Exposed β-strands pose a mixed chemical problem: a binder has to satisfy backbone hydrogen-bonding groups, cover hydrophobic side chains and accommodate the charges between them. Here the strands belong to large ribosomal subunit protein bL21 from Clostridium perfringens, and the binder is a nanobody.

Target sequence: MYAVLTTGGKQYRVQEGDVLFVEKLNAEVDSTVELTEVLAVAKDGEIKVGAPVVEGAKVVAKVLAQGKAKKVVVFKYKRKKDYRRKNGHRQPYTKIVIEKIEA

Starting nanobody: EVKLVESGGGLVQPGGSLRLSCAASGGNFRYAWMGWYRQTPGKQRDLVADIFLYRKINYGDSVKGRFTISRDNTKNTVYLQMNSLKPEDTAVYYCARRERIVYAGGPYEIDYWGQGTQVTVSS

Predicted complex (target, then binder):
């Protein structure tokens, strides 16, 4: 069983127990968040595909940490030269774990 | 740093019981897939049981109904209660922690293993 969800402008294919580093979510550490932008759910050999989202589907996740990390590499390259930009390379993120996929 | 230390293995007669323990260190134990695998020489490690949270539990077909996996998140410990042991259960038993980290470019899997504990079932 897996789901395809979108958050922070990015898509993730997730299973229960997966850890994600997503764009910052406005939630306390140890709180539960529900991600409802579920584009597809695969279960028991069948795939439900949303148009654009699968109605009634959600992904329940636990917030493990709020932080800043060097995930800026995906977003930030404006130049080919290898020079350093401190603090501009650290972007806020939320670390979550997928507790349950409800479809 | 994740560290896993197994205990409770030994020699036991057919039909006997053993309880394996795995003491874990490292953050987020509560939200990790924890499991037991076993290996005989020359073969790959086979799943015995795994557990996510207190509710998602899987067993290998050959141990279902005889073995019980459990966890105690206050002690960061995973257990394997092994009943009705058979000679075929003879193996090295490994505690494992499995993490699957998903980023936009695809998943990355990290497996952590203990040192293993020998279980021998013979007369």

All structures and binding outcomes here are computed rather than measured, and may be mistaken. Residues are numbered sequentially along each chain, not by an antibody scheme, and CDR1 to CDR3 are the nanobody's binding loops. Each mutant is built on and compared with the current lead, initially the starting nanobody.

## Position 100

How does R100N affect binding? The mutant is predicted to underperform the current lead.

In CDR3, Arg100 lies against target Asp18 and forms a salt bridge with it, while its backbone hydrogen-bonds to that of target Val19. Asparagine is shorter and neutral, so losing the charge pair is a likely cause, although the mutant has no reliable pose.

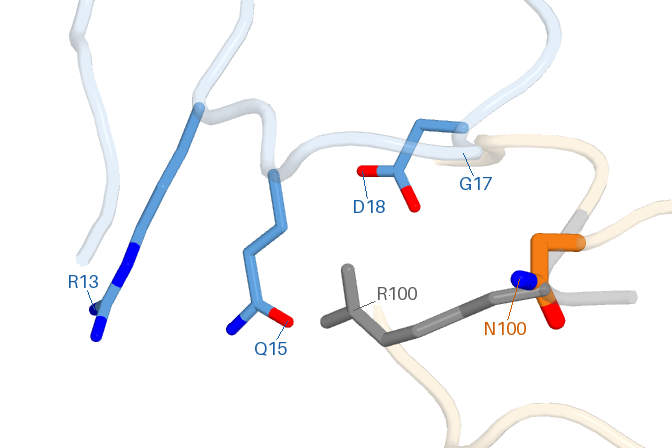
R100N, with the old side chain in gray, the new one in orange, and target Arg13, Gln15, Gly17 and Asp18 in blue. Dashes in these pictures mark polar contacts in a single prediction; some don't hold up in repeat predictions, and the text doesn't count them.

## Position 31

Does Y31L improve affinity? No, predicted affinity drops.

Tyr31 in CDR1 rests on target Lys62, Leu64 and Val97. The mutant cannot be placed with confidence, but leucine may cover this patch less well than a broad aromatic ring.

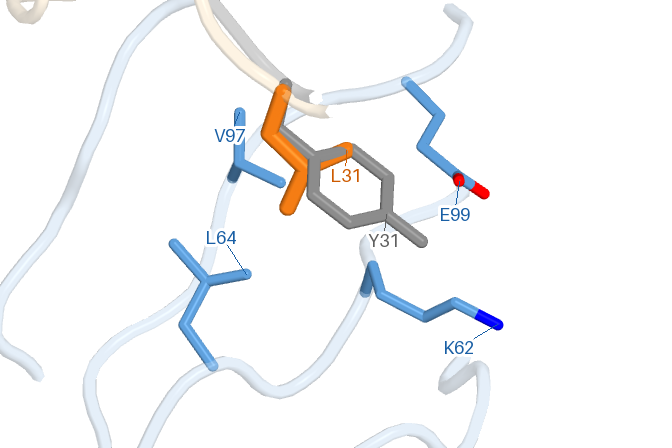
Y31L laid onto the earlier pose, beside target Lys62, Leu64, Val97 and Glu99.

## Positions 103 and 104

Is Y103F+A104N better, worse or the same for binding? Worse, by prediction.

In CDR3, Tyr103 only grazes target Tyr12, and Ala104 brushes target Lys10, Gln11 and Tyr12. The substitutions remove a hydroxyl and add an amide. Such faint contacts and an uncertain new pose leave the loss unexplained.

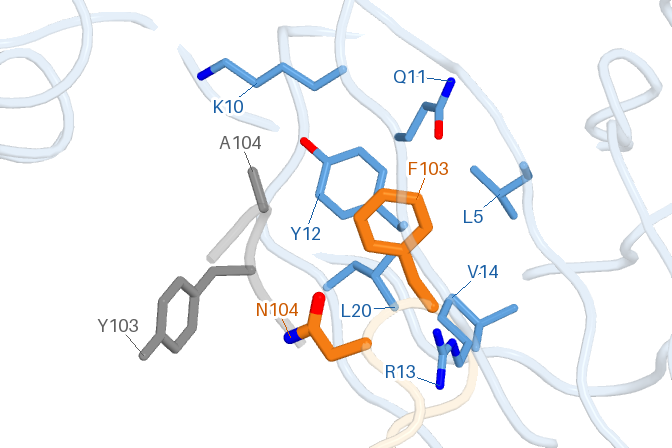
Y103F+A104N laid onto the earlier pose, near target residues including Lys10, Gln11 and Tyr12.

## Positions 55 and 101

What does R55K+I101F do to binding? The mutant is expected to fall far below the current lead.

Arg55 in CDR2 hydrogen-bonds to the backbone of target Glu99, and Ile101 in CDR3 meets target Phe21. Lysine keeps the charge with different hydrogen-bonding geometry, while phenylalanine may be too bulky. No dependable pose emerges, and the two effects cannot be separated.

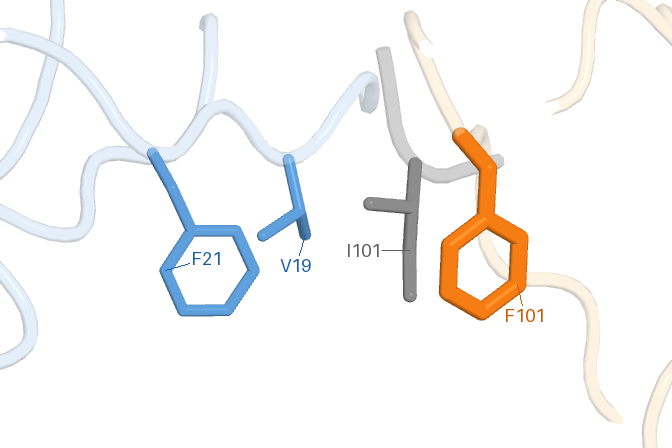
I101F laid onto the earlier pose, beside target Val19 and Phe21.

## Positions 52 and 111

Does F52Y+D111Y raise affinity? No, computed affinity falls.

Phe52 in CDR2 sits against target Gly17 and Glu99, whereas Asp111 in CDR3 has no lasting target contact. A hydroxyl at 52 could be costly to bury, or a ring at 111 could disturb its loop. The mutant's placement is too uncertain to tell.

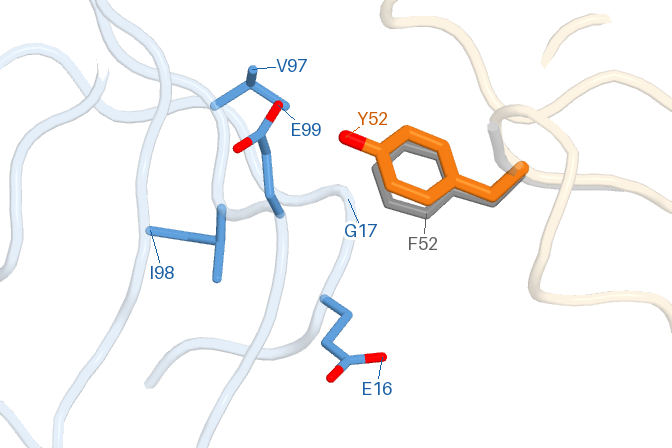
F52Y laid onto the earlier pose, with target Glu16, Gly17, Val97, Ile98 and Glu99.

## Positions 55 and 108

Is R55D+Y108E better than the current lead, worse or the same? It is predicted to be worse.

Binder Arg55 donates a hydrogen bond to the target backbone, which an aspartate side chain cannot do. Tyr108 in CDR3 has no persistent target contact. Both substitutions add negative charge, so repulsion from the site's acidic residues is plausible, though no trustworthy pose supports it.

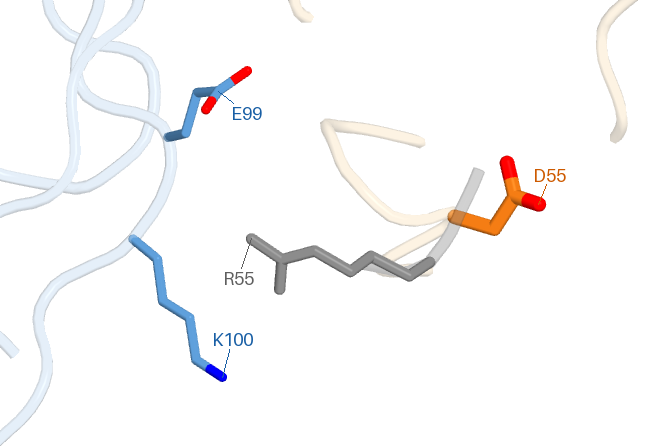
R55D laid onto the earlier pose, near target Glu99 and Lys100.

## Position 101

How does I101L compare with the current lead? It underperforms in the prediction.

Leucine is the same size as binder Ile101 but branches farther from the backbone. Its pose is unresolved, yet the result suggests that shape matters beside target Phe21, as well as hydrophobicity.

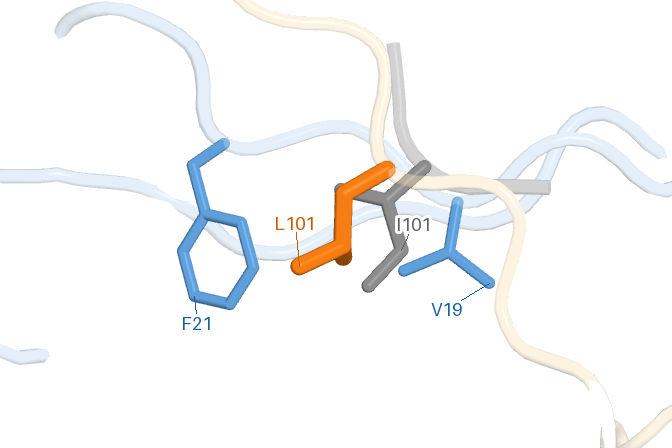
I101L beside target Val19 and Phe21.

## Positions 31 and 52

Does Y31M+F52Q strengthen binding? No, predicted affinity drops sharply.

The binder loses two rings, one over target Lys62, Leu64 and Val97, the other against target Gly17 and Glu99. Flexible methionine and polar glutamine probably replace these flat surfaces poorly. Their new contacts are unknown, as is each one's share of the loss.

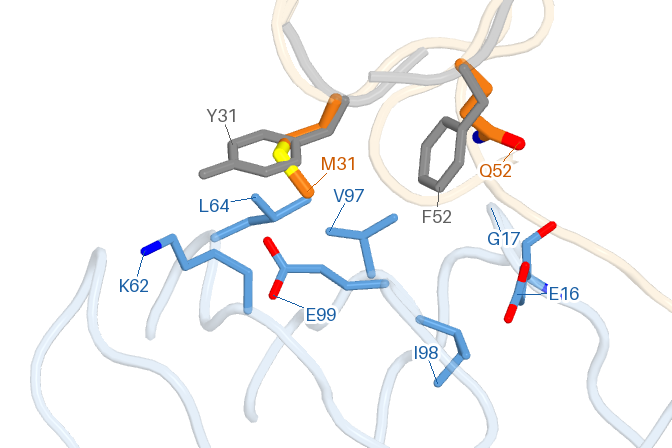
Y31M+F52Q laid onto the earlier pose, with target residues including Gly17, Lys62, Leu64, Val97 and Glu99.

## Positions 56 and 112

Is K56N+Y112R better, worse or the same? Better, by prediction, and it becomes the current lead.

In CDR2, the salt bridge from Lys56 to target Glu16 gives way to a hydrogen bond from Asn56. Position 112 in CDR3 holds no steady contact before or after. Elsewhere, the binder's own Glu99 settles against target Val19, and binder Arg55 loses its bond to the target backbone. The short amide may let the loops seat better, but Arg112 could also contribute indirectly.

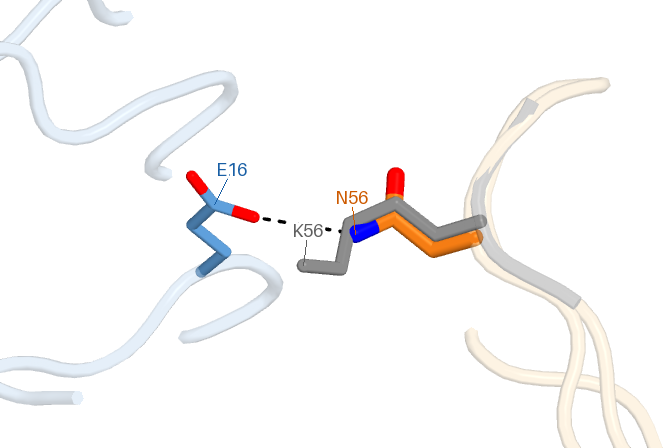
K56N beside target Glu16.

## Position 100 again

What effect does R100I have? The mutant is expected to bind less well than the current lead.

Binder Ile100 keeps the backbone hydrogen bond with target Val19 but loses both the packing and the salt bridge with target Asp18. Binder Val102 also leaves target Tyr12, while binder Arg55 regains its bond to target Glu99. Backbone pairing apparently cannot make up for arginine's side chain.

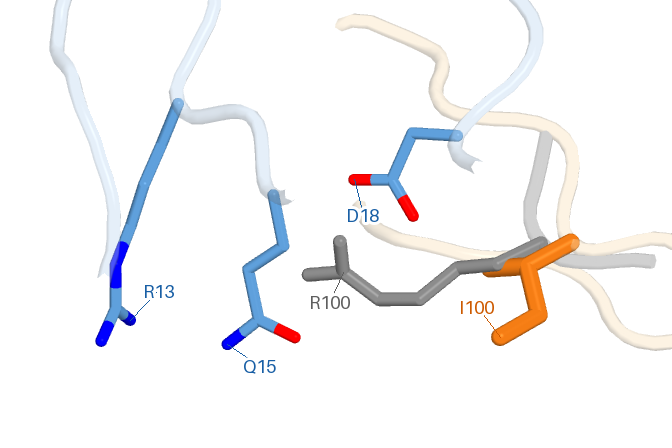
R100I with target Arg13, Gln15 and Asp18.

## Positions 100 and 104

Does R100H+A104S improve affinity? No, modelled affinity declines.

Histidine is shorter than binder Arg100 and mostly uncharged, so it is probably a poorer partner for target Asp18. Serine adds polarity where binder Ala104 now touches target Lys10. Either could matter, and the mutant has no convincing pose.

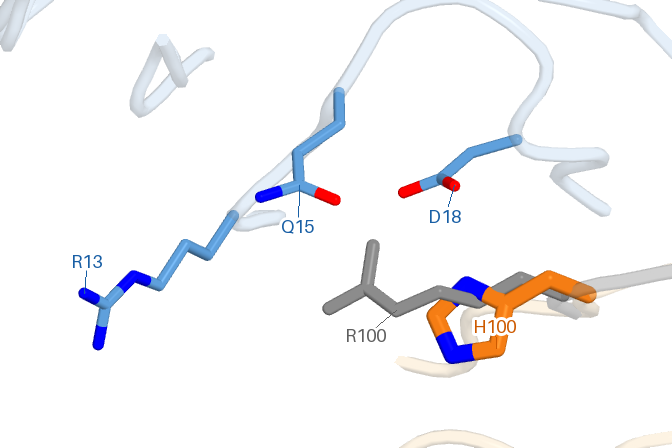
R100H with target Arg13, Gln15 and Asp18.

## Position 101 again

Is I101V better, worse or the same? About the same, by prediction, so the current lead keeps Ile101.

Binder Val101 preserves the contact with target Phe21 and also touches target Val19. Valine and isoleucine both branch at the β-carbon, which suits an extended backbone. That may explain why valine is tolerated where leucine is not.

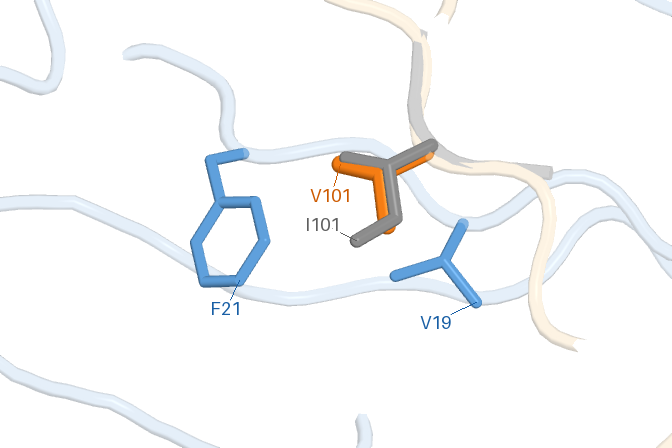
I101V beside target Val19 and Phe21.

## Position 103

How does Y103S affect binding? It is predicted to outperform the current lead and is carried forward.

Binder Tyr103 by now leans on target Phe21, whereas serine makes no stable target contact. The contacts therefore do not explain the gain. A smaller side chain might ease crowding in CDR3.

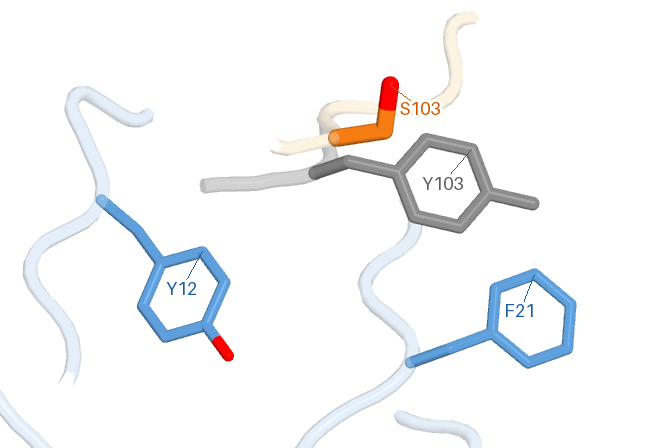
Y103S with target Tyr12 and Phe21.

## Positions 104 and 111

Does A104P+D111F increase affinity? Yes, predicted affinity improves, and both substitutions join the current lead.

Neither CDR3 position steadily touches the target just before or after the change, but Trp33 in CDR1 gains a hydrogen bond to the backbone of target Gly17. Proline may stiffen CDR3, or phenylalanine may help packing within the nanobody. Neither can be credited alone.

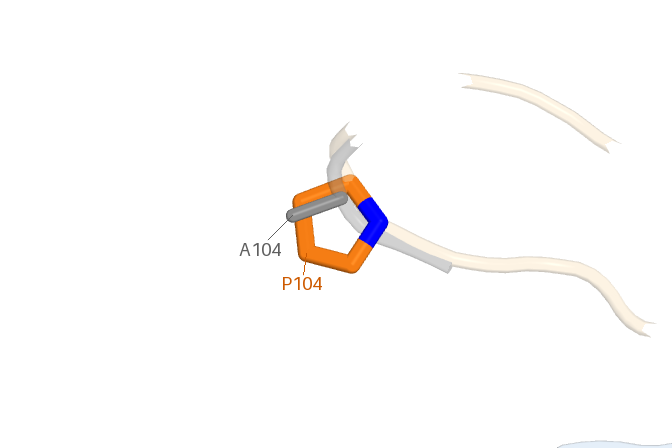
A104P, with no target residue close enough to be drawn.

## Positions 33 and 52

Is W33L+F52N better, worse or the same? Far worse, according to the prediction.

Binder Trp33 covers target Gly17 and bonds to its backbone, while binder Phe52 lies against target Glu16, Gly17 and Val97. Neither smaller replacement holds a contact, and the pose shifts. Binder Tyr31, Asn56 and Glu99 lose their links to target Leu64, Glu16 and Lys95, respectively.

Binder Tyr54 gains a hydrogen bond to target Glu16, and binder Pro104 reaches target Lys10 and Tyr12, without making up the loss. Together, the two aromatic side chains seem to hold the binder in position.

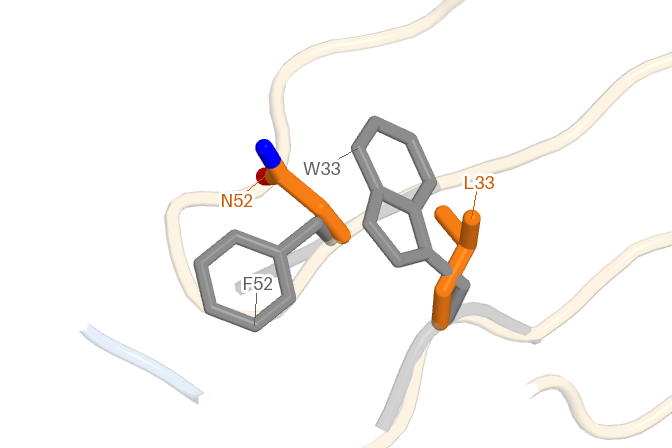
W33L+F52N, with the old binder laid onto the new pose and no target residue near enough to be drawn.

## Positions 55 and 56

How does R55D+N56W fare against the current lead? It is predicted to underperform by a wide margin.

Binder Trp56 keeps a hydrogen bond to target Glu16 and adds packing against it. Binder Arg55 only skims target Glu16, Glu99 and Lys100, and Asp55 has no steady contact. Binder Trp33 also loses its bond to target Gly17. Aspartate may be repelled by the glutamates, or the bulk at 56 may displace neighboring side chains.

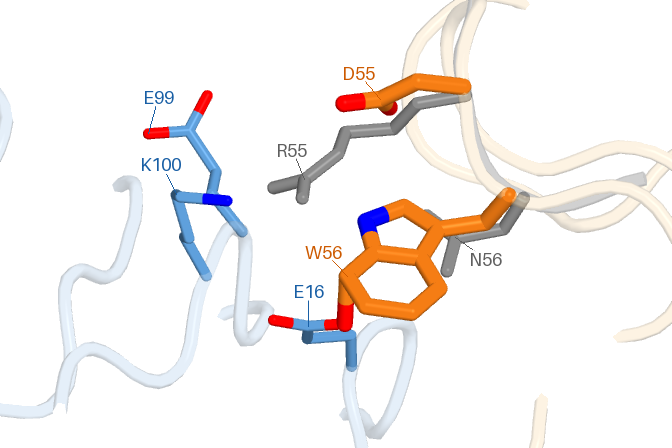
R55D+N56W with target Glu16, Glu99 and Lys100.

## What the target asks of a binder

The best design carries K56N+Y103S+A104P+D111F+Y112R. It is predicted to bind far better than the starting nanobody, with moderate confidence in the modelled interface.

Final nanobody: EVKLVESGGGLVQPGGSLRLSCAASGGNFRYAWMGWYRQTPGKQRDLVADIFLYRNINYGDSVKGRFTISRDNTKNTVYLQMNSLKPEDTAVYYCARRERIVSPGGPYEIFRWGQGTQVTVSS

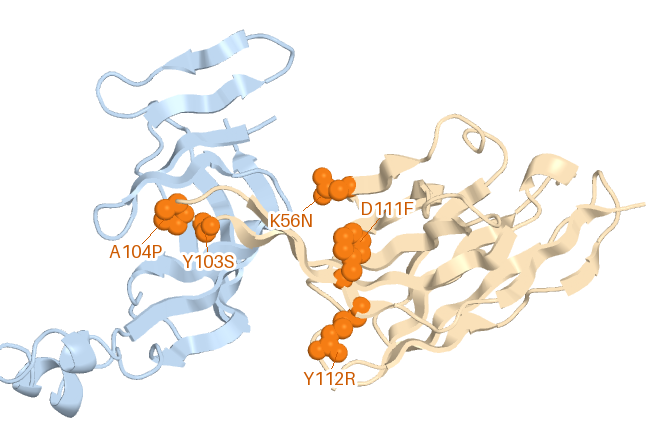
The final complex, with the target in pale blue, the binder in pale orange and the side chains that differ from the start as orange spheres.

The predictions favor a CDR3 that pairs with a target strand, through backbone hydrogen bonds from binder positions 100 and 102 to target Val19. They favor arginine at 100 to reach target Asp18, and a β-branched hydrophobic residue at 101 against target Val19 and Phe21. Binder Val102, never varied, rests on target Asp18 and Leu20.

In the other loops, they favor aromatic side chains: Tyr31 over target Lys62, Leu64 and Val97, and Trp33 and Phe52 around target Gly17, although the evidence for the latter two comes only from double mutants. Binder Asn56 bonds to target Glu16, and binder Glu99 forms a salt bridge with target Lys95. Serine is preferred to tyrosine at binder position 103, while K56N+Y112R and A104P+D111F are supported only as pairs.

The predictions argue against replacing binder Arg100 with a shorter, neutral residue, putting leucine at 31 or 101, or stripping the aromatic contacts from CDR1 and CDR2. Aspartate at 55, near the target's glutamates, also looks best avoided, though it is never tested alone.